Side-chain chemistry at a nanobody interface with bat uteroglobin

A largely helical surface that mixes nonpolar and charged side chains poses a double problem for a binder, which must cover the hydrocarbon without stripping water from charges that it cannot pair. The site examined here, on uteroglobin from bats (Microchiroptera), set proline, isoleucine, leucine, methionine and tyrosine among lysines and histidines. All structures and outcomes below were computed, and none was confirmed by experiment.

The target sequence was: MKLALSLLLVTLALCCSDANAKTCPALQNEARAFLLDIKPLFHSILKTFPAPEPAYHSTMAVKYCVDRMSFSNRHKIYDVVEAIVDKCNE

The starting nanobody was: QVQLQESGGGLVQAGGSLRLSCAASGSLSSNNDMGWYRQAPGKQRELVAAIDNDGNTAYANSVKGRFTISRDNAANTVYLQMNSLKPEDTAVYYCNVDLYRGPFRFTEYWGQGTQVTVSS

The two are predicted to dock like this:
Amino acid sequence: MKLALSLLLVTLALCCSDANAKTCPALQNEARAFLLDIKPLFHSILKTFPAPEPAYHSTMAVKYCVDRMSFSNRHKIYDVVEAIVDKCNE
Amino acid sequence: QVQLQESGGGLVQAGGSLRLSCAASGSLSSNNDMGWYRQAPGKQRELVAAIDNDGNTAYANSVKGRFTISRDNAANTVYLQMNSLKPEDTAVYYCNVDLYRGPFRFTEYWGQGTQVTVSS
Repeated sequence: MKLALSLLLVTLALCCSDANAKTCPALQNEARAFLLDIKPLFHSILKTFPAPEPAYHSTMAVKYCVDRMSFSNRHKIYDVVEAIVDKCNE
Repeated sequence: QVQLQESGGGLVQAGGSLRLSCAASGSLSSNNDMGWYRQAPGKQRELVAAIDNDGNTAYANSVKGRFTISRDNAANTVYLQMNSLKPEDTAVYYCNVDLYRGPFRFTEYWGQGTQVTVSS
């Protein structure tokens, strides 16, 4: 039982290894729009991902709050995101 | 209540230009976004261009470099200059205004749509 569980966990980790240095461009594009772009563009990108309507509304409420931060601070956060993505894609 | 009136659509040959206008009447809050969307037959409505109150813009990739959005805040009017038109730009174009009063209080307003037809 314990050995079989360990093998299952390793197998699941290997099956998830698509993160082995490549980040999905759609996710990076959404993160950029969330932090840096105006709400209509973010909303249009968000709608390309299937979700229940209340999830879109909640996410747009978070975007409203994000946009109350200064552009400088939002850009600093995106620079960290971009650096992480660059590291993952090496 | 906000009412939107589009104008400027029509038939144009490929490579031509059109300028869409949309005037908003009624009370606009100071926190609003204006935009243009389009819907071709059998397709979903898509964002074409948007502009916030400060003049920051966004464009669909398919129209970047060809279309320019602008707004006149004194007239509550948004414009879409469409250059180098292609047959694939044929659609009904809708004006949109989003008013924001809080994170869970926003209101969308839409125009009736104006047909743009680009012949080859």

Residues were numbered sequentially along each chain, without an antibody numbering scheme. In the starting model, binder D33 in CDR1 and A50 in CDR2 lay against target P40. From CDR2, D52 and A58 met target I38, with A58 also reaching L41, while framework L47 covered target L41 and S44. CDR3 placed Y100, P103 and F104 across target K39, A61 and Y64. This design was the first lead, and each variant was made from the current lead and compared with it.

In silico, Y100E greatly lowered the expected affinity for the target. The CDR3 tyrosine had rested against target K39 and Y64, whereas the glutamate variant could not be placed reliably. A broad ring probably suited the lysine's hydrocarbon stem and the neighbouring aromatic better than a carboxylate did.

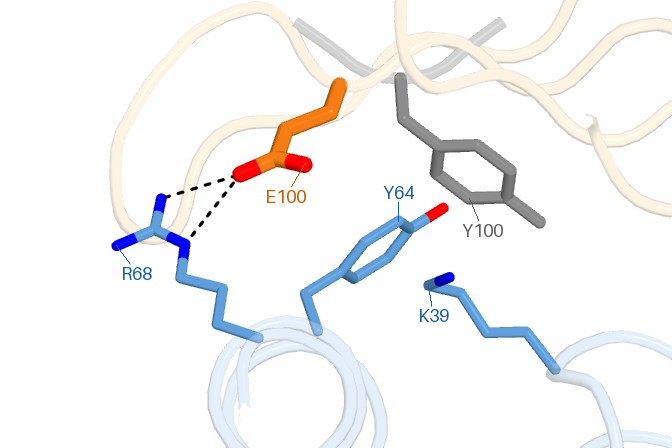
Y100E is shown with target K39, Y64 and R68, with the old side chain in gray, the new one in orange and the target residues in blue. The close-ups each come from a single predicted structure, whose polar contacts are dashed; the discussion ignores those that don't recur across predictions.

With D33Y, predicted binding went down sharply. The CDR1 aspartate had lain against target P40, and no dependable arrangement of the complex emerged with tyrosine. Either added bulk or lost charge could have been responsible.

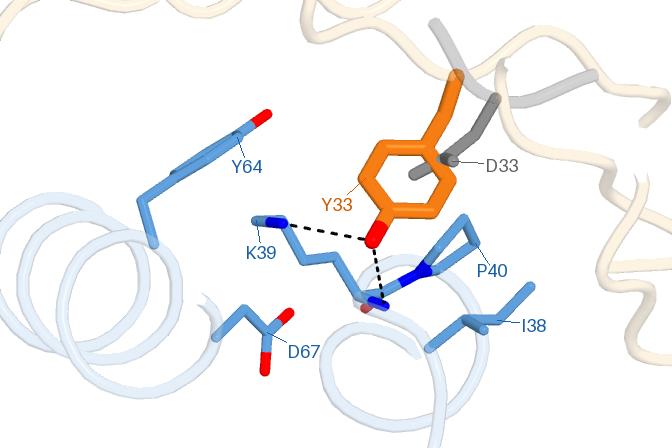
D33Y is shown with target I38, K39, P40, Y64 and D67.

The predicted effect of F104G was weaker binding. In CDR3, phenylalanine had covered target A61, whereas glycine only grazed A61 and H57. Binder P103 also lost target A61, and new contacts from binder F106 to target H43 and H57 did not compensate. Glycine may have left the loop too flexible.

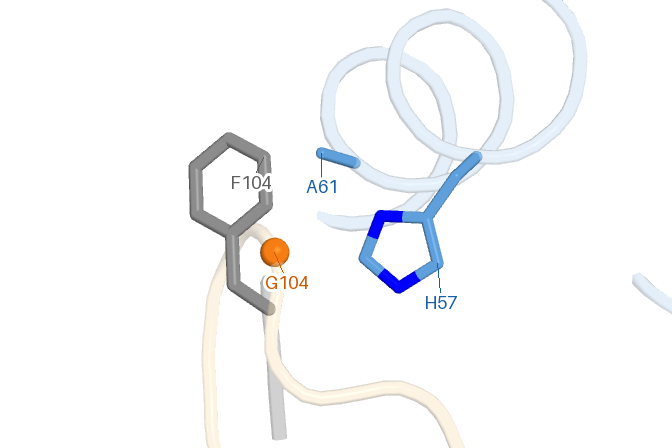
F104G is shown with target H57 and A61.

Next, D33Y, D52E and A58G were examined together, and predicted binding was diminished. Binder Y33 retained target P40, added K39 and hydrogen-bonded to H43. Binder E52 formed a salt bridge with target K39 and a hydrogen bond to its backbone, but approached the like-charged target D67. Binder G58 lost target L41 and scarcely reached I38. The nanobody shifted, bringing its F106 onto target H57 and its E108 into a salt bridge with target K47, while its Y100, P103 and F104 left target K39, Y64 and A61, respectively. The new polar bonds apparently did not repay the lost packing.

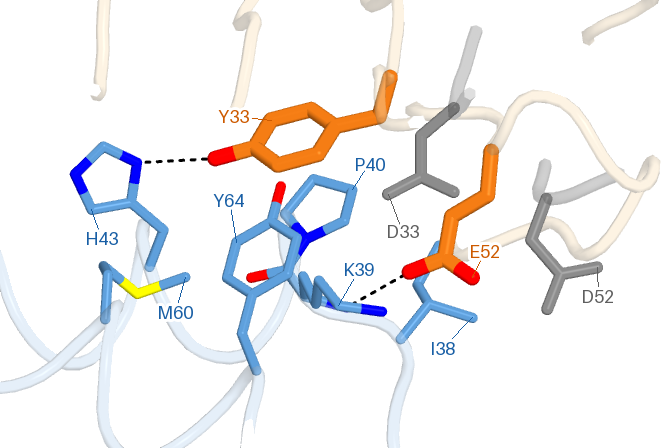
D52E and D33Y are shown with target I38, K39, P40, H43, M60 and Y64.

Carrying P103I, the modelled complex appeared less stable than that of the current lead. The CDR3 proline had met target A61 and Y64, while isoleucine met Y64 and C65. Binder F106 gained target H43 and M60, but binder E108 came near the like charge of target E53. Proline's restricted backbone may have helped to shape the loop.

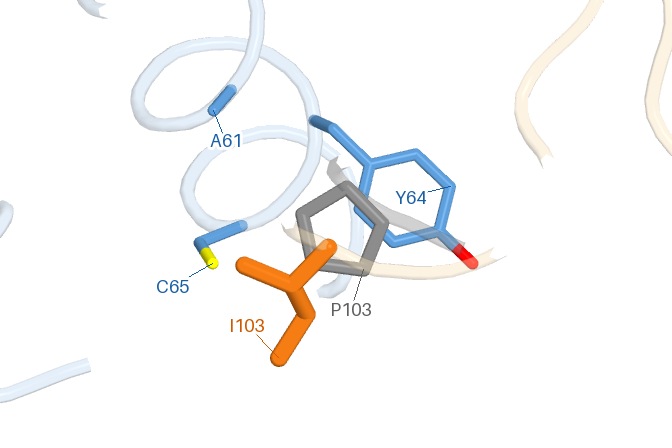
P103I is shown with target A61, Y64 and C65.

The prediction for D98L was that it strengthened binding. The CDR3 aspartate had made no persistent contact, whereas leucine settled against target P40 and H43. Binder framework Y37 also gained target S44, and binder F106 gained target H43 and H57. A nonpolar side chain plausibly covered the proline and histidine rings without the cost of dehydrating a carboxylate. This variant became the current lead.

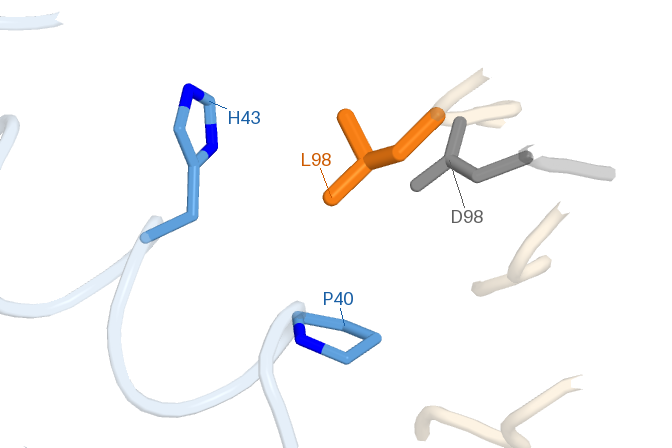
D98L is shown with target P40 and H43.

In silico, D52G lowered the expected affinity. The CDR2 aspartate had leaned on target I38, which glycine hardly reached. The loss suggested that even a charged side chain could supply useful packing here.

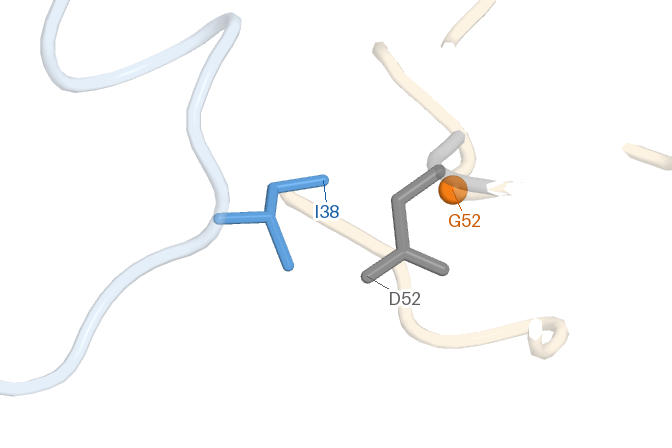
D52G is shown with target I38.

With D52E, L98W and G102T together, computed binding went down. Binder E52 kept target I38 and again bonded to K39 while approaching D67. In CDR3, W98 retained target H43 but lost P40, and T102 gave up glycine's faint contact with target Y64. Binder D33 gained a salt bridge to target K39, binder F106 exchanged target H43 for A61, and binder Y37 left target S44. Much of the packing that had arrived with L98 was thus undone, although no single replacement could be blamed.

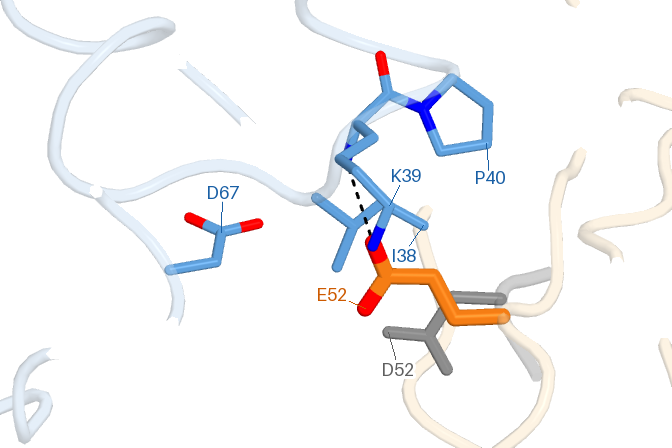
D52E is shown with target I38, K39, P40 and D67.

The expected effect of F106T was weaker binding. The CDR3 phenylalanine had spanned target H43, H57 and M60, whereas threonine only brushed the latter two. A small polar side chain seemed too short to bridge two histidine rings and a methionine.

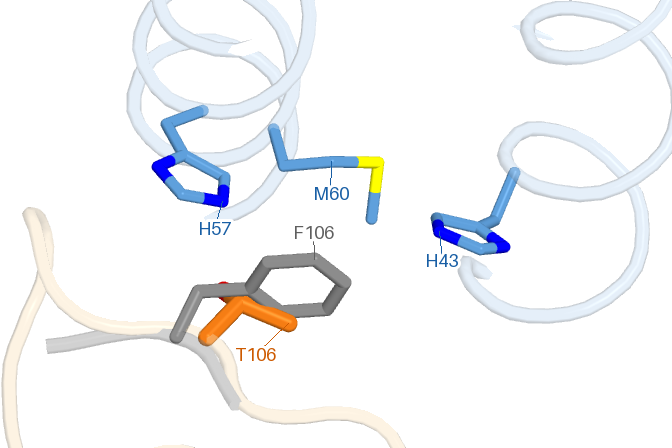
F106T is shown with target H43, H57 and M60.

When D33I was examined, predicted binding was greatly diminished. Aspartate's contact with target P40 gave way to a complex that could not be modelled with confidence. Proximity to a proline was apparently not enough to make this position suit a hydrophobic residue.

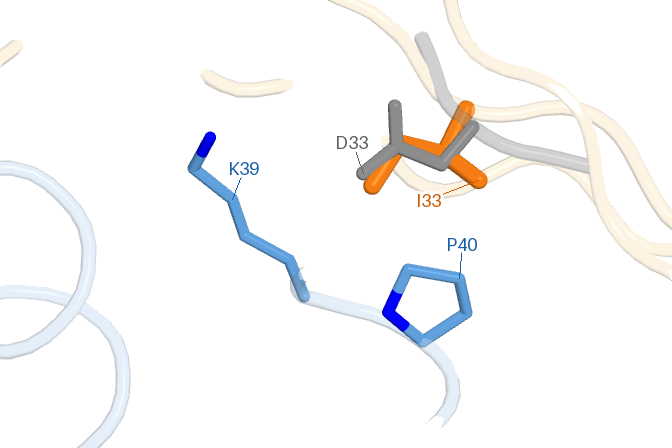
D33I is shown with target K39 and P40.

Carrying N31D, Y100W and F106W, the modelled complex appeared more stable than that of the current lead. In CDR1, D31 hydrogen-bonded to target Y64, which asparagine had only skimmed. In CDR3, W100 kept target K39 and Y64 and added M60. Binder W106 no longer covered target H43, but lay against H57 and M60 and formed hydrogen bonds with H57 involving the backbone of each partner. Binder P103 also gained target C65. The larger indole rings plausibly covered this patch more fully, but the individual contributions were not separated. All three replacements were carried forward.

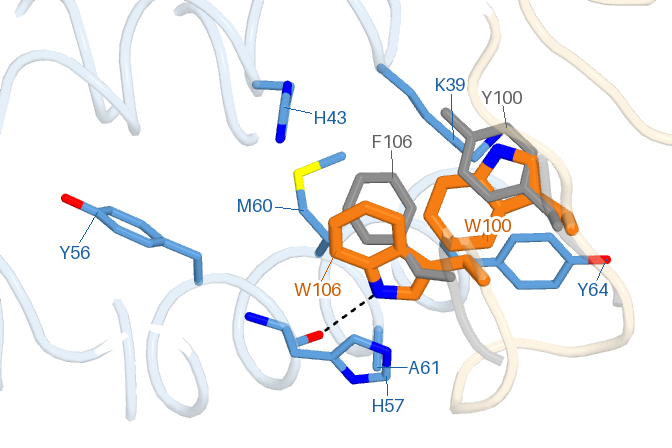
F106W and Y100W are shown with target K39, H43, Y56, H57, M60, A61 and Y64.

The prediction for F104L was that it left binding about unchanged, and the current lead was kept. Phenylalanine's packing on target A61 became a glancing contact with H57 and A61. Glycine had made similarly faint contacts in an earlier background and fared worse, so the side chain may have mattered more for loop shape than for touching the target.

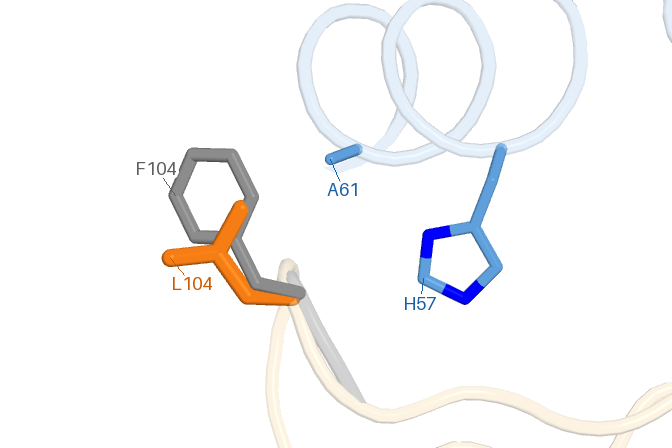
F104L is shown with target H57 and A61.

In silico, D33L lowered the expected affinity substantially. Where aspartate had sat against target P40, leucine yielded no trustworthy placement of the nanobody. Because leucine branches like aspartate, isoleucine's branching next to the backbone was unlikely to be the whole difficulty at this position.

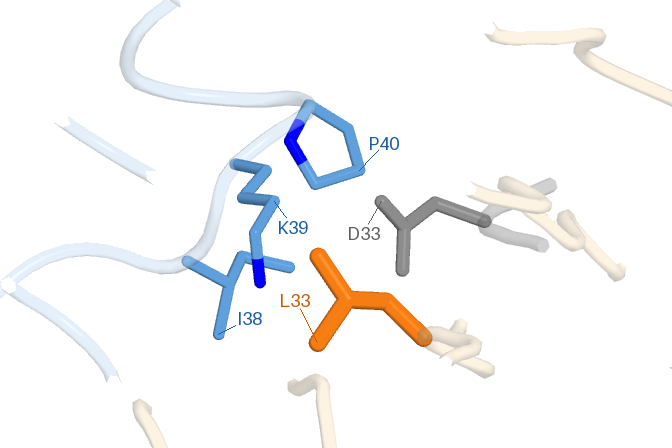
D33L is shown with target I38, K39 and P40.

With L99N, predicted binding went up, and the variant became the current lead. Neither residue at this CDR3 position touched the target consistently, so the contacts did not explain the gain. An effect on loop conformation or solvation was possible.

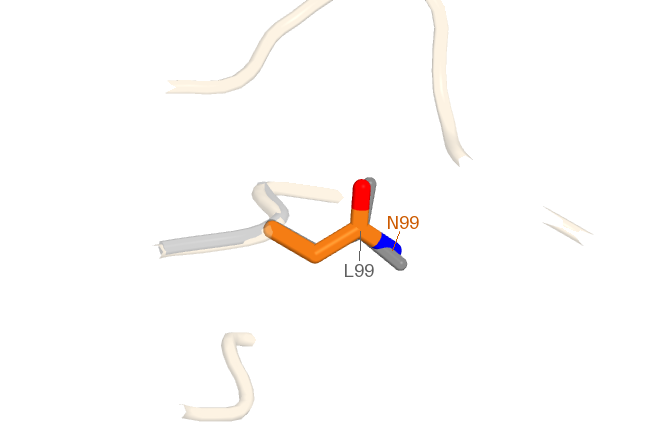
L99N is shown with no target residue close enough to be drawn.

The predicted effect of D33Y, now made in this lead, was weaker binding. Tyrosine extended the contact with target P40 to I38 and K39 and hydrogen-bonded to K39. However, binder D31 lost its hydrogen bond to target Y64, and binder D52 and P103 left target I38 and C65, respectively. The ring seemed to win its own contacts at the expense of others.

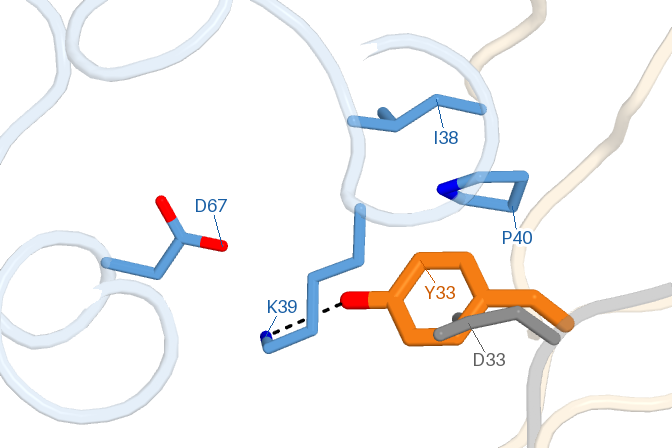
D33Y is shown with target I38, K39, P40 and D67.

When D52Y, F104L and E108D were examined together, predicted binding was greatly diminished. Binder Y52 kept target I38, added P40 and hydrogen-bonded to the K39 backbone, while binder L104 again only grazed target H57 and A61. In CDR3, the shorter D108 retained target H43 but lost glutamate's salt bridge to K47. Binder Y37 gained a hydrogen bond to the target P40 backbone, but binder L47, A58 and P103 lost target S44, L41 and A61, respectively. Since F104L alone had been tolerated, the cause probably lay in the other replacements or in their combination.

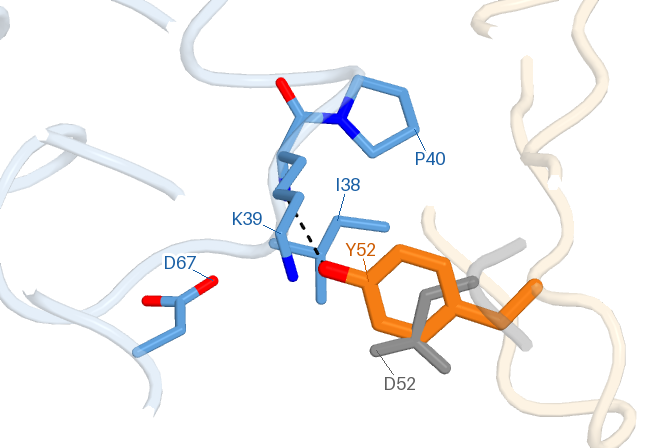
D52Y is shown with target I38, K39, P40 and D67.

Carrying M34R, the modelled complex appeared about as stable as that of the current lead. The CDR1 methionine had no lasting target contact, and arginine only just reached target P40, consistent with a position contributing little to the interface. The replacement was not retained.

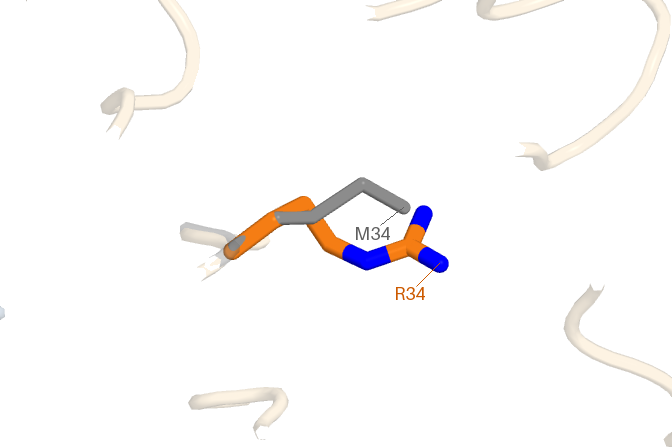
M34R is shown with no target residue close enough to be drawn.

The best design overall was the lead established by L99N, which carried N31D, D98L, L99N, Y100W and F106W. It was predicted to bind far better than the starting nanobody, and its interface was modelled with moderate confidence.

Its sequence was: QVQLQESGGGLVQAGGSLRLSCAASGSLSSDNDMGWYRQAPGKQRELVAAIDNDGNTAYANSVKGRFTISRDNAANTVYLQMNSLKPEDTAVYYCNVLNWRGPFRWTEYWGQGTQVTVSS

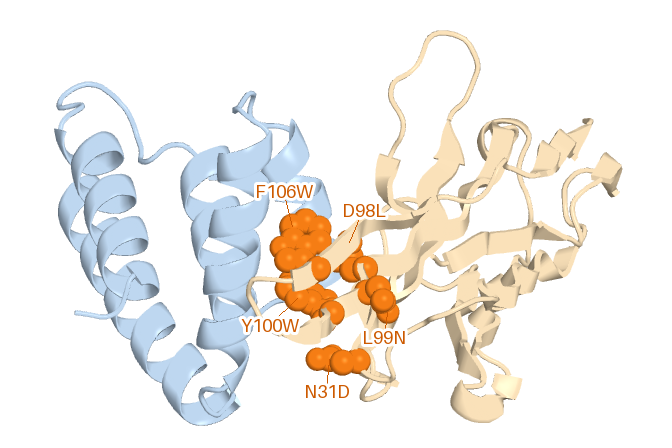
The whole final complex is shown with the target in pale blue, the binder in pale orange and the side chains that differ from the start as orange spheres.

Taken together, the predictions favoured a binder whose CDR3 laid nonpolar and aromatic side chains along the target helices. Leucine at binder position 98 suited target P40 and H43, while large aromatics at binder positions 100 and 106 covered target K39, H57, M60 and Y64. The two tryptophans were supported only jointly with binder D31, which hydrogen-bonded to target Y64. Elsewhere in CDR3, the models preferred asparagine at 99 and proline at 103, and accepted phenylalanine or leucine at 104.

Around this core, the predictions favoured keeping the binder's short aspartates, D33 against target P40 and D52 against target I38. The best model also retained the salt bridge from binder E108 to target K47 and the packing of binder Y37, L47, A50 and A58, although none of these was tested alone. The binder changes to avoid were larger uncharged residues at 33, carboxylates at 98 or 100, glycine at 52 or 104, and a small polar residue at 106. New hydrogen bonds and salt bridges brought no net predicted benefit when established packing was lost alongside them.